# Tuning a nanobody against a DUF2004 domain protein from Eubacteriales

The starting design is a 114-residue nanobody that sits against the strands of its target, a DUF2004 domain-containing protein from Eubacteriales, and reaches over to a neighbouring helix.

Target sequence: MDAVGKMLDEAEKLAEKAKAAIKAALADEDSRYHSVVTFFMEFHRDDVGPDIAAELFPGTDPSKLSFGEMVDFLKLKRFGSLVDDEMEQQVFIMDMSFNPEITDELMVIYFDLNQEIFCITHES

Starting nanobody: QVQLVETGGGLVQPGGSLRLSCTASGFTFSISIATWYRQAPGKQRELVAVIDSKFNQDNYTDSVRGRFTISRDNTKNMVYLQMNSLKPEDTAVYYCNVSRNSSWGQGTQVTVSS

Modelled complex:
């Protein structure tokens, strides 16, 4: 199994690793990622308005969700390479969304060659 | 269409310094992410450094941490990599990129040799 096939087999495990890192960053004001993950949660719970928030977090009262609880609603949208290389693309960027039909905002996780998180950011 | 031009590479002795520059054109940038990669002969292109200036964070691969500094000047559409305490294992072609742009520049060769 080549390196691309190994990364794809690990996608679900890496998604759980990313969610754990996001939760840790939310809980740690000194984390280099605290600001970006907090901004992402605030936007989707508080800034989109109550009707949209209810759609993003079904079965809940979004006004009572903690940011850590919201992380469990993140879904893997895309896991792929940083570059569009037709040969042996490396699977290094993970895009996560609460619901891509409703929000354009993505939580984006960069992984290095050792499957360690290199950067957590957001894209719109 | 994004165009990337890397400059500042060269031949340097171990322990020396170089400053790489990246000019990015063909876009209007409010994007927060810029990256440097490097590729040694026969190896895959690897992440070296990243900066997210919107959230004031940067990160580096362990082999360069404390020696390299990524920075950005959005008024000039420039990204920089300051490389100090260079080692022979830093020899590579260095490439910049912005966000997940799929086009690459030609890169700039860095050779660290005694």

Numbering runs sequentially along each chain, with no antibody scheme. CDR2 lies along target residues 118–121 and also meets the helix and the loop residue Arg32. Ile33 in CDR1 rests on target Tyr110 and Thr121, Arg100 in CDR3 reaches an acidic patch, and framework Leu47 leans on target Phe118.

All structures and effects here are computed, with each outcome based on how a predicted interface scores, so none is a measurement. Each step is compared with the current lead, which is initially the starting design.

## Step 1: N59R

Binder Asn59, in CDR2, packs against target Arg32 and hydrogen bonds to both that residue and the backbone of Phe118. With arginine in its place, predicted binding trails that of the current lead by a wide margin.

The model cannot place the variant reliably. A long, positive side chain probably fits badly beside target Arg32, especially with binder Arg65 already nearby.

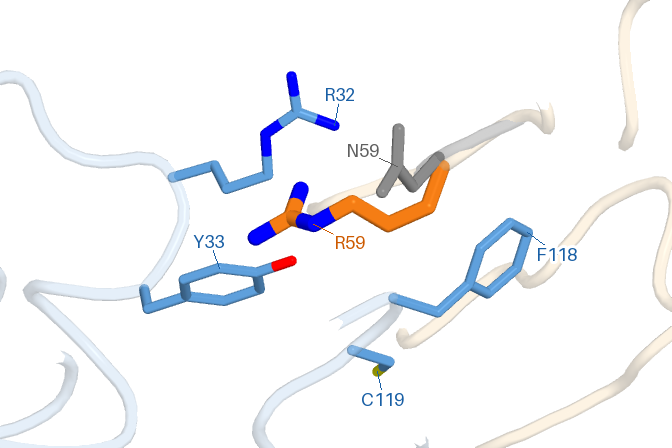
N59R overlaid on the earlier pose near target Arg32, Tyr33, Phe118 and Cys119, with the old side chain gray, the new one orange and target residues blue. Throughout, dashed lines are the polar contacts of just the one model drawn; the description keeps to bonds found in a majority of the models.

## Step 2: N59D

Aspartate keeps the size of binder Asn59 while putting a negative charge by target Arg32 and Phe118. The predicted advantage goes heavily to the current lead.

Again there is no trustworthy pose. Since both charges fail, the likely requirement is the amide itself: asparagine can donate a hydrogen bond to a backbone carbonyl, which aspartate cannot.

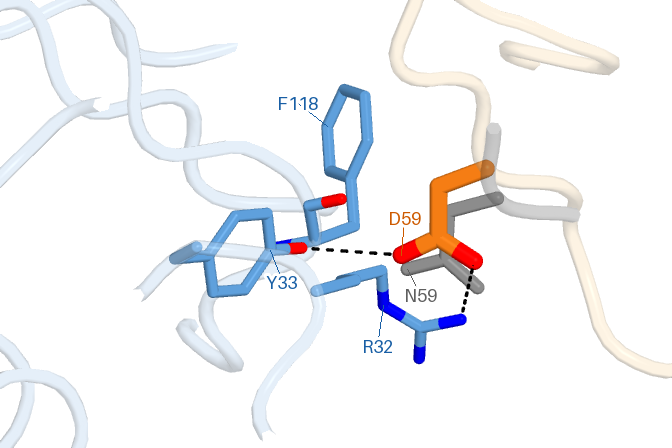
N59D beside target Arg32, Tyr33 and Phe118.

## Step 3: S32R and D52E

Binder Ser32 in CDR1 only grazes target Thr121 and His122, while Asp52 in CDR2 hydrogen bonds to Thr121. What this pair does, basically, is reduce predicted binding.

Arg32 of the binder merely brushes target His122 and Ser124, and Glu52 loses the hydrogen bond. A new contact between binder Trp104 and target Asp84 does not compensate. Glutamate may overshoot Thr121, though either replacement could be responsible.

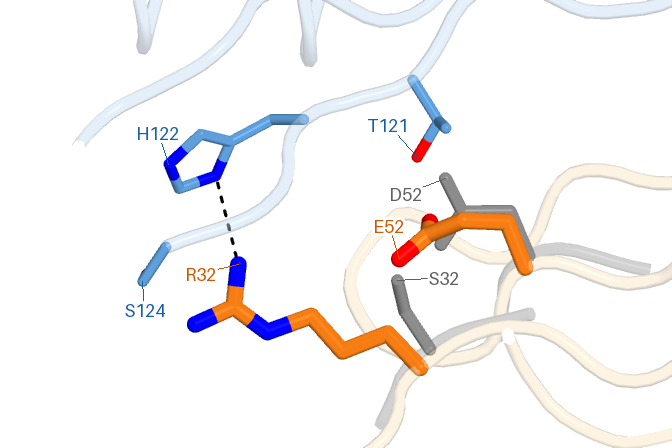
D52E and S32R with target Thr121, His122 and Ser124.

## Step 4: K54P and S99T

Both binder residues make only glancing contact, Lys54 in CDR2 with target Phe39 and His122, and Ser99 in CDR3 with Tyr110 and Glu123. This variant is one to drop, as it is predicted to bind worse.

Its placement is uncertain, and such light contacts don't explain the loss. Proline's rigid backbone or threonine's branch might distort a loop.

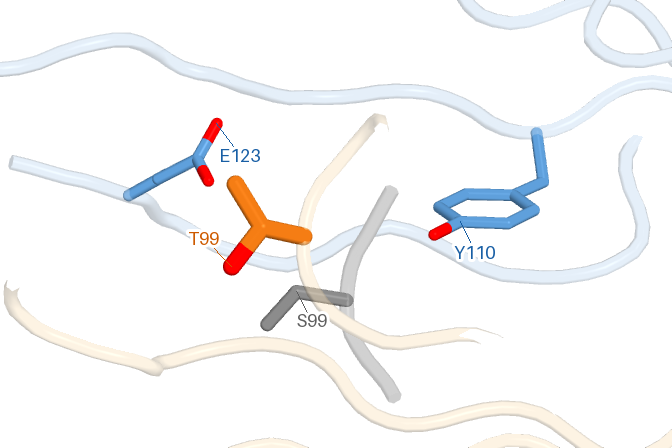
S99T next to target Tyr110 and Glu123.

## Step 5: Q57N and R100I

Binder Gln57 lies on target Tyr33 and hydrogen bonds to the Ile120 backbone. Binder Arg100 packs on target Ile93 and forms salt bridges with Asp95 and Glu123, despite sitting close to Arg78. Predicted affinity after these replacements stands far below that of the current lead.

No dependable pose emerges. Isoleucine cannot form salt bridges, and asparagine may be too short to reach the target backbone, so both are plausible culprits.

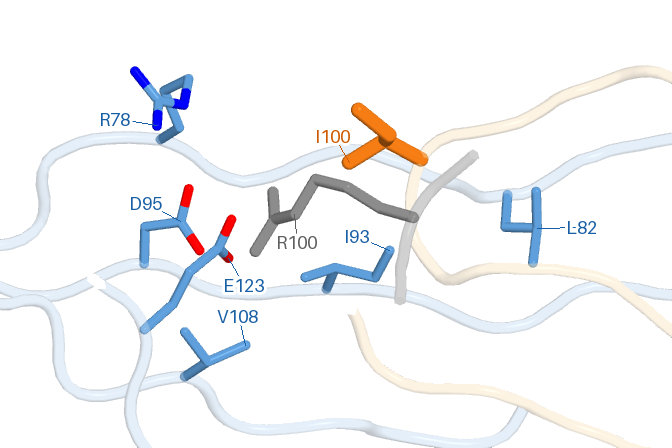
R100I among target Arg78, Leu82, Ile93, Asp95, Val108 and Glu123.

## Step 6: I33L and K54R

Binder Ile33 rests on target Tyr110 and Thr121, and Lys54 just skims Phe39 and His122. Modelled binding by the double variant surpasses that of the current lead, so both replacements carry forward.

Leu33 keeps the same packing partners, while Arg54 hydrogen bonds to target Thr121 and the His122 backbone. Arginine's flat guanidinium group offers several donors, which could let it bridge the two. That is the visible gain, but leucine may contribute too.

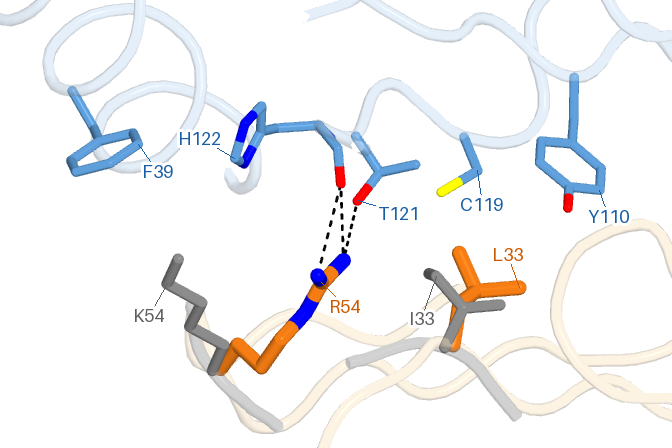
I33L and K54R with target Phe39, Tyr110, Cys119, Thr121 and His122.

## Step 7: L33Y and V50L

These replacements enlarge two hydrophobic binder residues: Leu33, on target Tyr110 and Thr121, and Val50 in CDR2, on Phe118 and Cys119. The computed comparison strongly favors the current lead.

The model finds no convincing way to dock the variant. Both positions already press on the target's strands, so extra bulk at either could hold the surfaces apart.

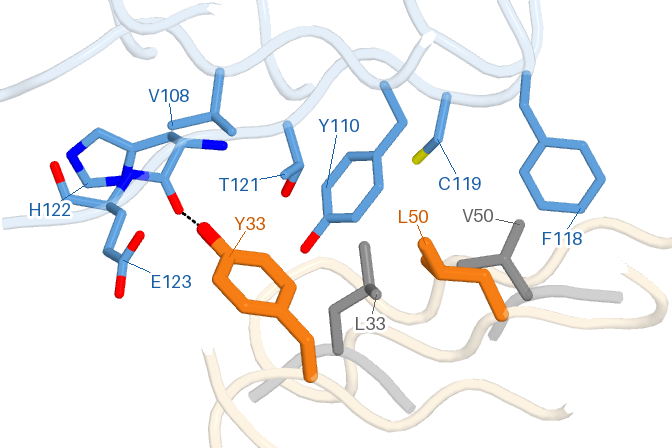
L33Y and V50L facing target Val108, Tyr110 and residues including Phe118, Cys119 and Thr121.

## Step 8: R100E and S102F

In CDR3, Arg100 pairs with target Asp95 and Glu123 and packs on Ile93, while Ser102 hardly reaches Leu82. Together, the replacements sharply reduce predicted binding.

The pose is unresolved. Glutamate would face two target carboxylates, and nearby Arg78 may not offset that repulsion. Both variants lacking binder Arg100 fare badly, although each carries a second change.

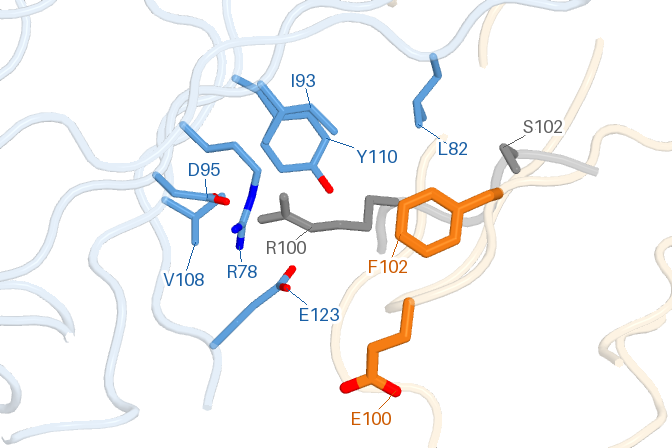
R100E and S102F overlaid on the earlier pose, with target residues including Arg78, Leu82, Asp95 and Glu123.

## Step 9: F55N and S102I

Binder Phe55 in CDR2 covers target Ser35, Val36, Phe39 and His122, and its backbone hydrogen bonds to Ser35. Binder Ser102 sits at the fringe, by target Leu82. This is another to drop, with far weaker predicted binding.

No reliable placement results. A small polar amide is presumably a poor substitute for a ring lying on the helix, but Ile102 cannot be cleared of blame.

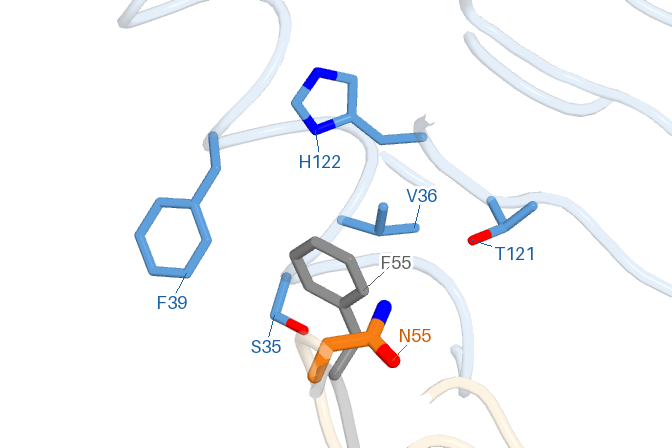
F55N near target Ser35, Val36, Phe39, Thr121 and His122.

## Step 10: V50N

Binder Val50, which nestles against target Phe118 and Cys119, becomes a polar residue of similar size. Expected affinity stands well below that of the current lead, and by a large gap.

The complex is no longer confidently modelled. Here the replacement acts alone, and the likely cost is burying an amide against a nonpolar patch with little to hydrogen bond to.

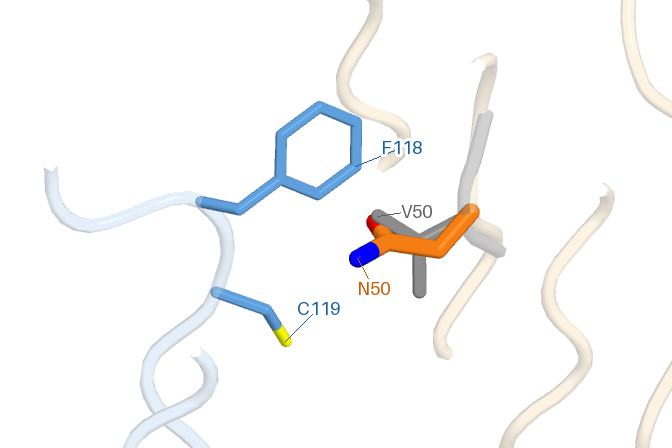
V50N overlaid on the earlier pose beside target Phe118 and Cys119.

## Step 11: R54Q

Binder Arg54 links target Thr121 and the His122 backbone through hydrogen bonds. With glutamine there, predicted binding falls behind that of the current lead.

Gln54 bonds only to His122, and other contacts shift. Binder Gln57 gives up target Tyr33 and Ile120 for the Arg32 backbone, and binder Ser99 loses its backbone bond to target Tyr110. New bonds from binder Arg45 to target Gln90 and from binder Asn59 to target Tyr33 fail to make up for this. Arginine's two-point grip may help keep the whole interface aligned.

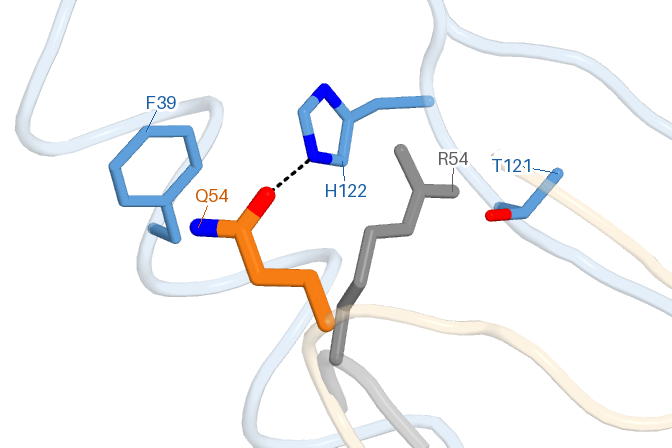
R54Q with target Phe39, Thr121 and His122.

## Step 12: D52A and F55L

Binder Asp52 hydrogen bonds to target Thr121, and Phe55 spreads across Ser35, Val36, Phe39 and His122. In predicted binding, the current lead has a large advantage over this variant.

The model settles on no firm pose. Alanine cannot make the side-chain hydrogen bond, and leucine, though hydrophobic, lacks a broad flat face. Either loss could account for the result.

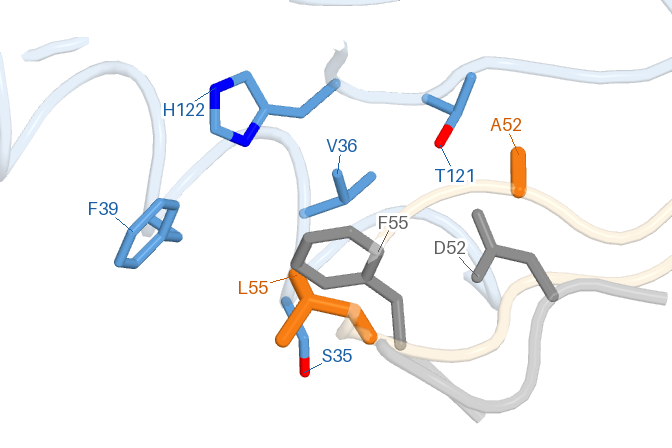
F55L and D52A near target Ser35, Val36, Phe39, Thr121 and His122.

## Step 13: S99N

In the current lead, binder Ser99 hydrogen bonds through its backbone to target Tyr110. What asparagine does here is boost predicted binding, and the variant takes over as the lead.

Asn99 keeps that same bond, so the listed contacts offer no explanation. The larger side chain might fill the space toward target Glu123 or steady CDR3.

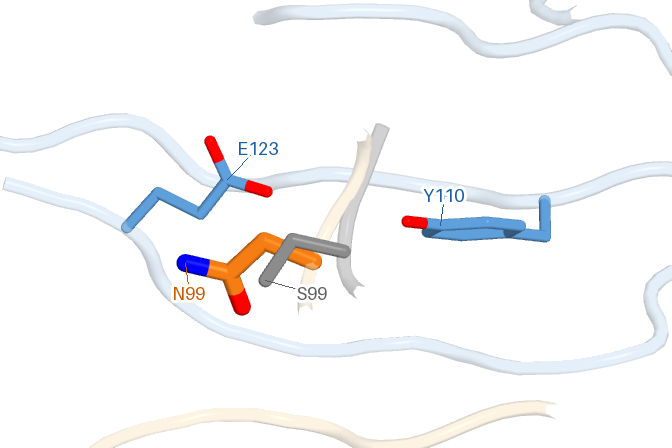
S99N beside target Tyr110 and Glu123.

## Step 14: I31D, S53T and D58E

Binder Ile31 in CDR1 and Ser53 in CDR2 have no consistent contact with the target, while Asp58 makes a backbone hydrogen bond to target Arg32. The triple variant is a keeper, predicted to bind better, and all three replacements carry forward.

Asp31 and Thr53 still make no lasting contact, and Glu58 retains the backbone bond. The one addition is binder Leu33 packing on target Cys119. A subtle reseating of the loops is possible, but no single replacement can take the credit.

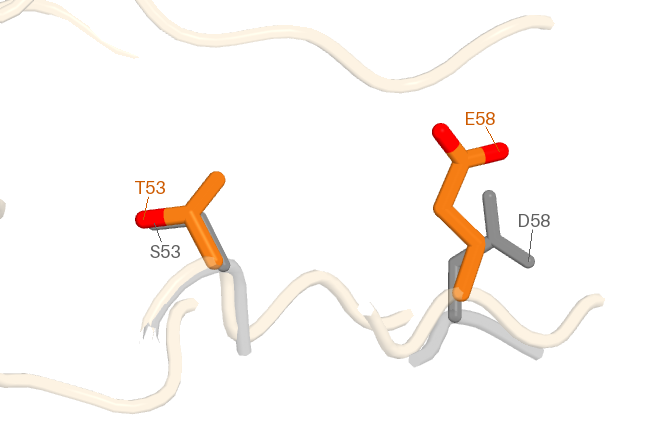
D58E and S53T, with no target residue near enough to draw.

## Step 15: L33V and R54K

Binder Leu33 now lies on target Tyr110 and Cys119, and Arg54 bonds to Thr121 and the His122 backbone. Computed affinity after both replacements stands far below that of the current lead.

Val33 packs only on target Thr121, and Lys54 is back to skimming Phe39 and His122. Binder Asn99 also loses its contacts with target Tyr110 and Glu123. Valine may be too short, and positive charge alone does not appear to reproduce arginine's bonds, though the two effects are entangled.

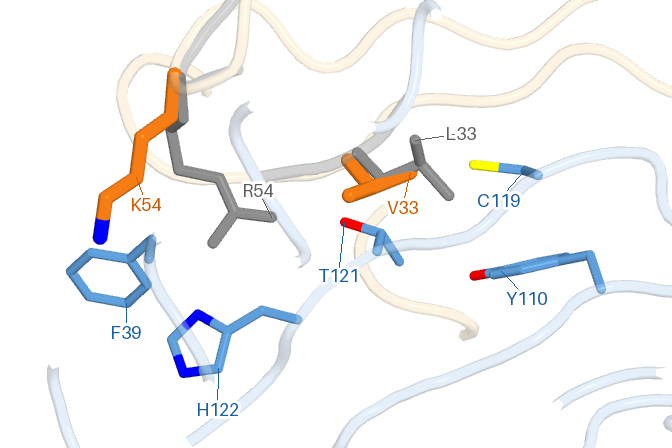
L33V and R54K with target Phe39, Tyr110, Cys119, Thr121 and His122.

## Step 16: N99S

This reverts binder Asn99, which in the current lead both packs on target Glu123 and makes the backbone bond to Tyr110. The serine variant trails the lead in predicted binding.

Ser99 keeps the bond but loses the packing, and binder Trp104 picks up target Asp84. Asparagine has now come out ahead in two backgrounds, perhaps because it reaches further toward Glu123.

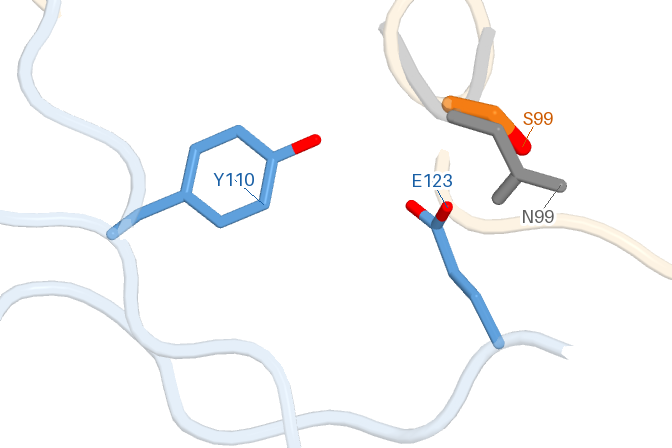
N99S beside target Tyr110 and Glu123.

## Step 17: N59S and N97D

Binder Asn59 bridges target Arg32 and the Phe118 backbone, while Asn97 in CDR3 only brushes Leu82. The predicted edge belongs to the current lead, and it is a large one.

The variant has no credible pose. Serine is probably too short to span both partners, consistent with steps 1 and 2, though the new charge at binder position 97 may also hurt.

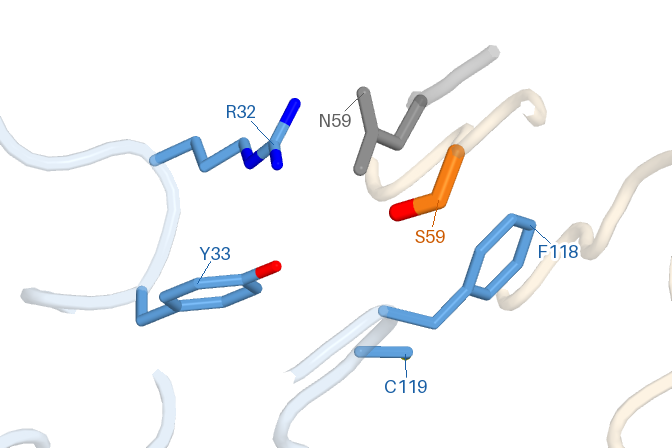
N59S near target Arg32, Tyr33, Phe118 and Cys119.

## What the target wants from a binder

The best design is the one from step 14, carrying I31D, I33L, S53T, K54R, D58E and S99N. It is predicted to bind far better than the starting nanobody, with moderate confidence in the modelled interface.

Final nanobody: QVQLVETGGGLVQPGGSLRLSCTASGFTFSDSLATWYRQAPGKQRELVAVIDTRFNQENYTDSVRGRFTISRDNTKNMVYLQMNSLKPEDTAVYYCNVNRNSSWGQGTQVTVSS

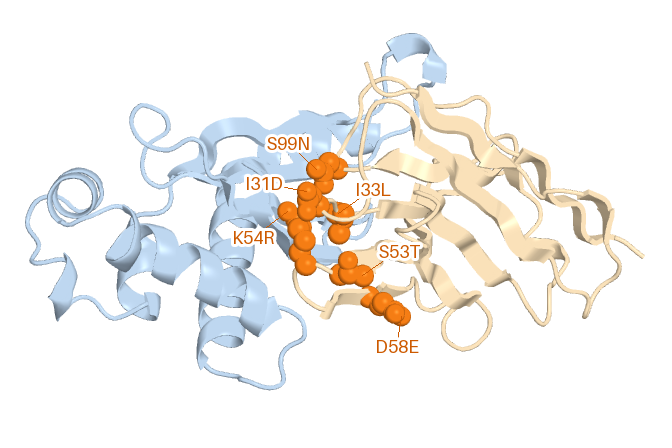
The final complex, with the target pale blue, the binder pale orange and side chains that differ from the start as orange spheres.

The predictions favor a binder whose CDR2 closely matches target residues 118–122. Single replacements give the clearest support: an amide at binder position 59 for target Arg32 and the Phe118 backbone, a nonpolar valine at 50 for Phe118 and Cys119, and arginine at 54 for Thr121 and His122. In CDR3, asparagine is favored over serine at 99, beside target Tyr110 and Glu123.

Combined replacements suggest, less firmly, keeping binder Leu33 on target Tyr110 and Cys119, a short acid at 52 for Thr121, an aromatic ring at 55 for the helix, Gln57 for the Ile120 backbone, and Arg100 for Asp95 and Glu123. Framework Tyr37, Gln44, Leu47 and Trp104 add packing but remain untested.

The predictions argue against either charge at binder position 59 and a polar residue at 50. More tentatively, they disfavor extra bulk at 33 and 50, shortening 33, and losing the positive charge at 100.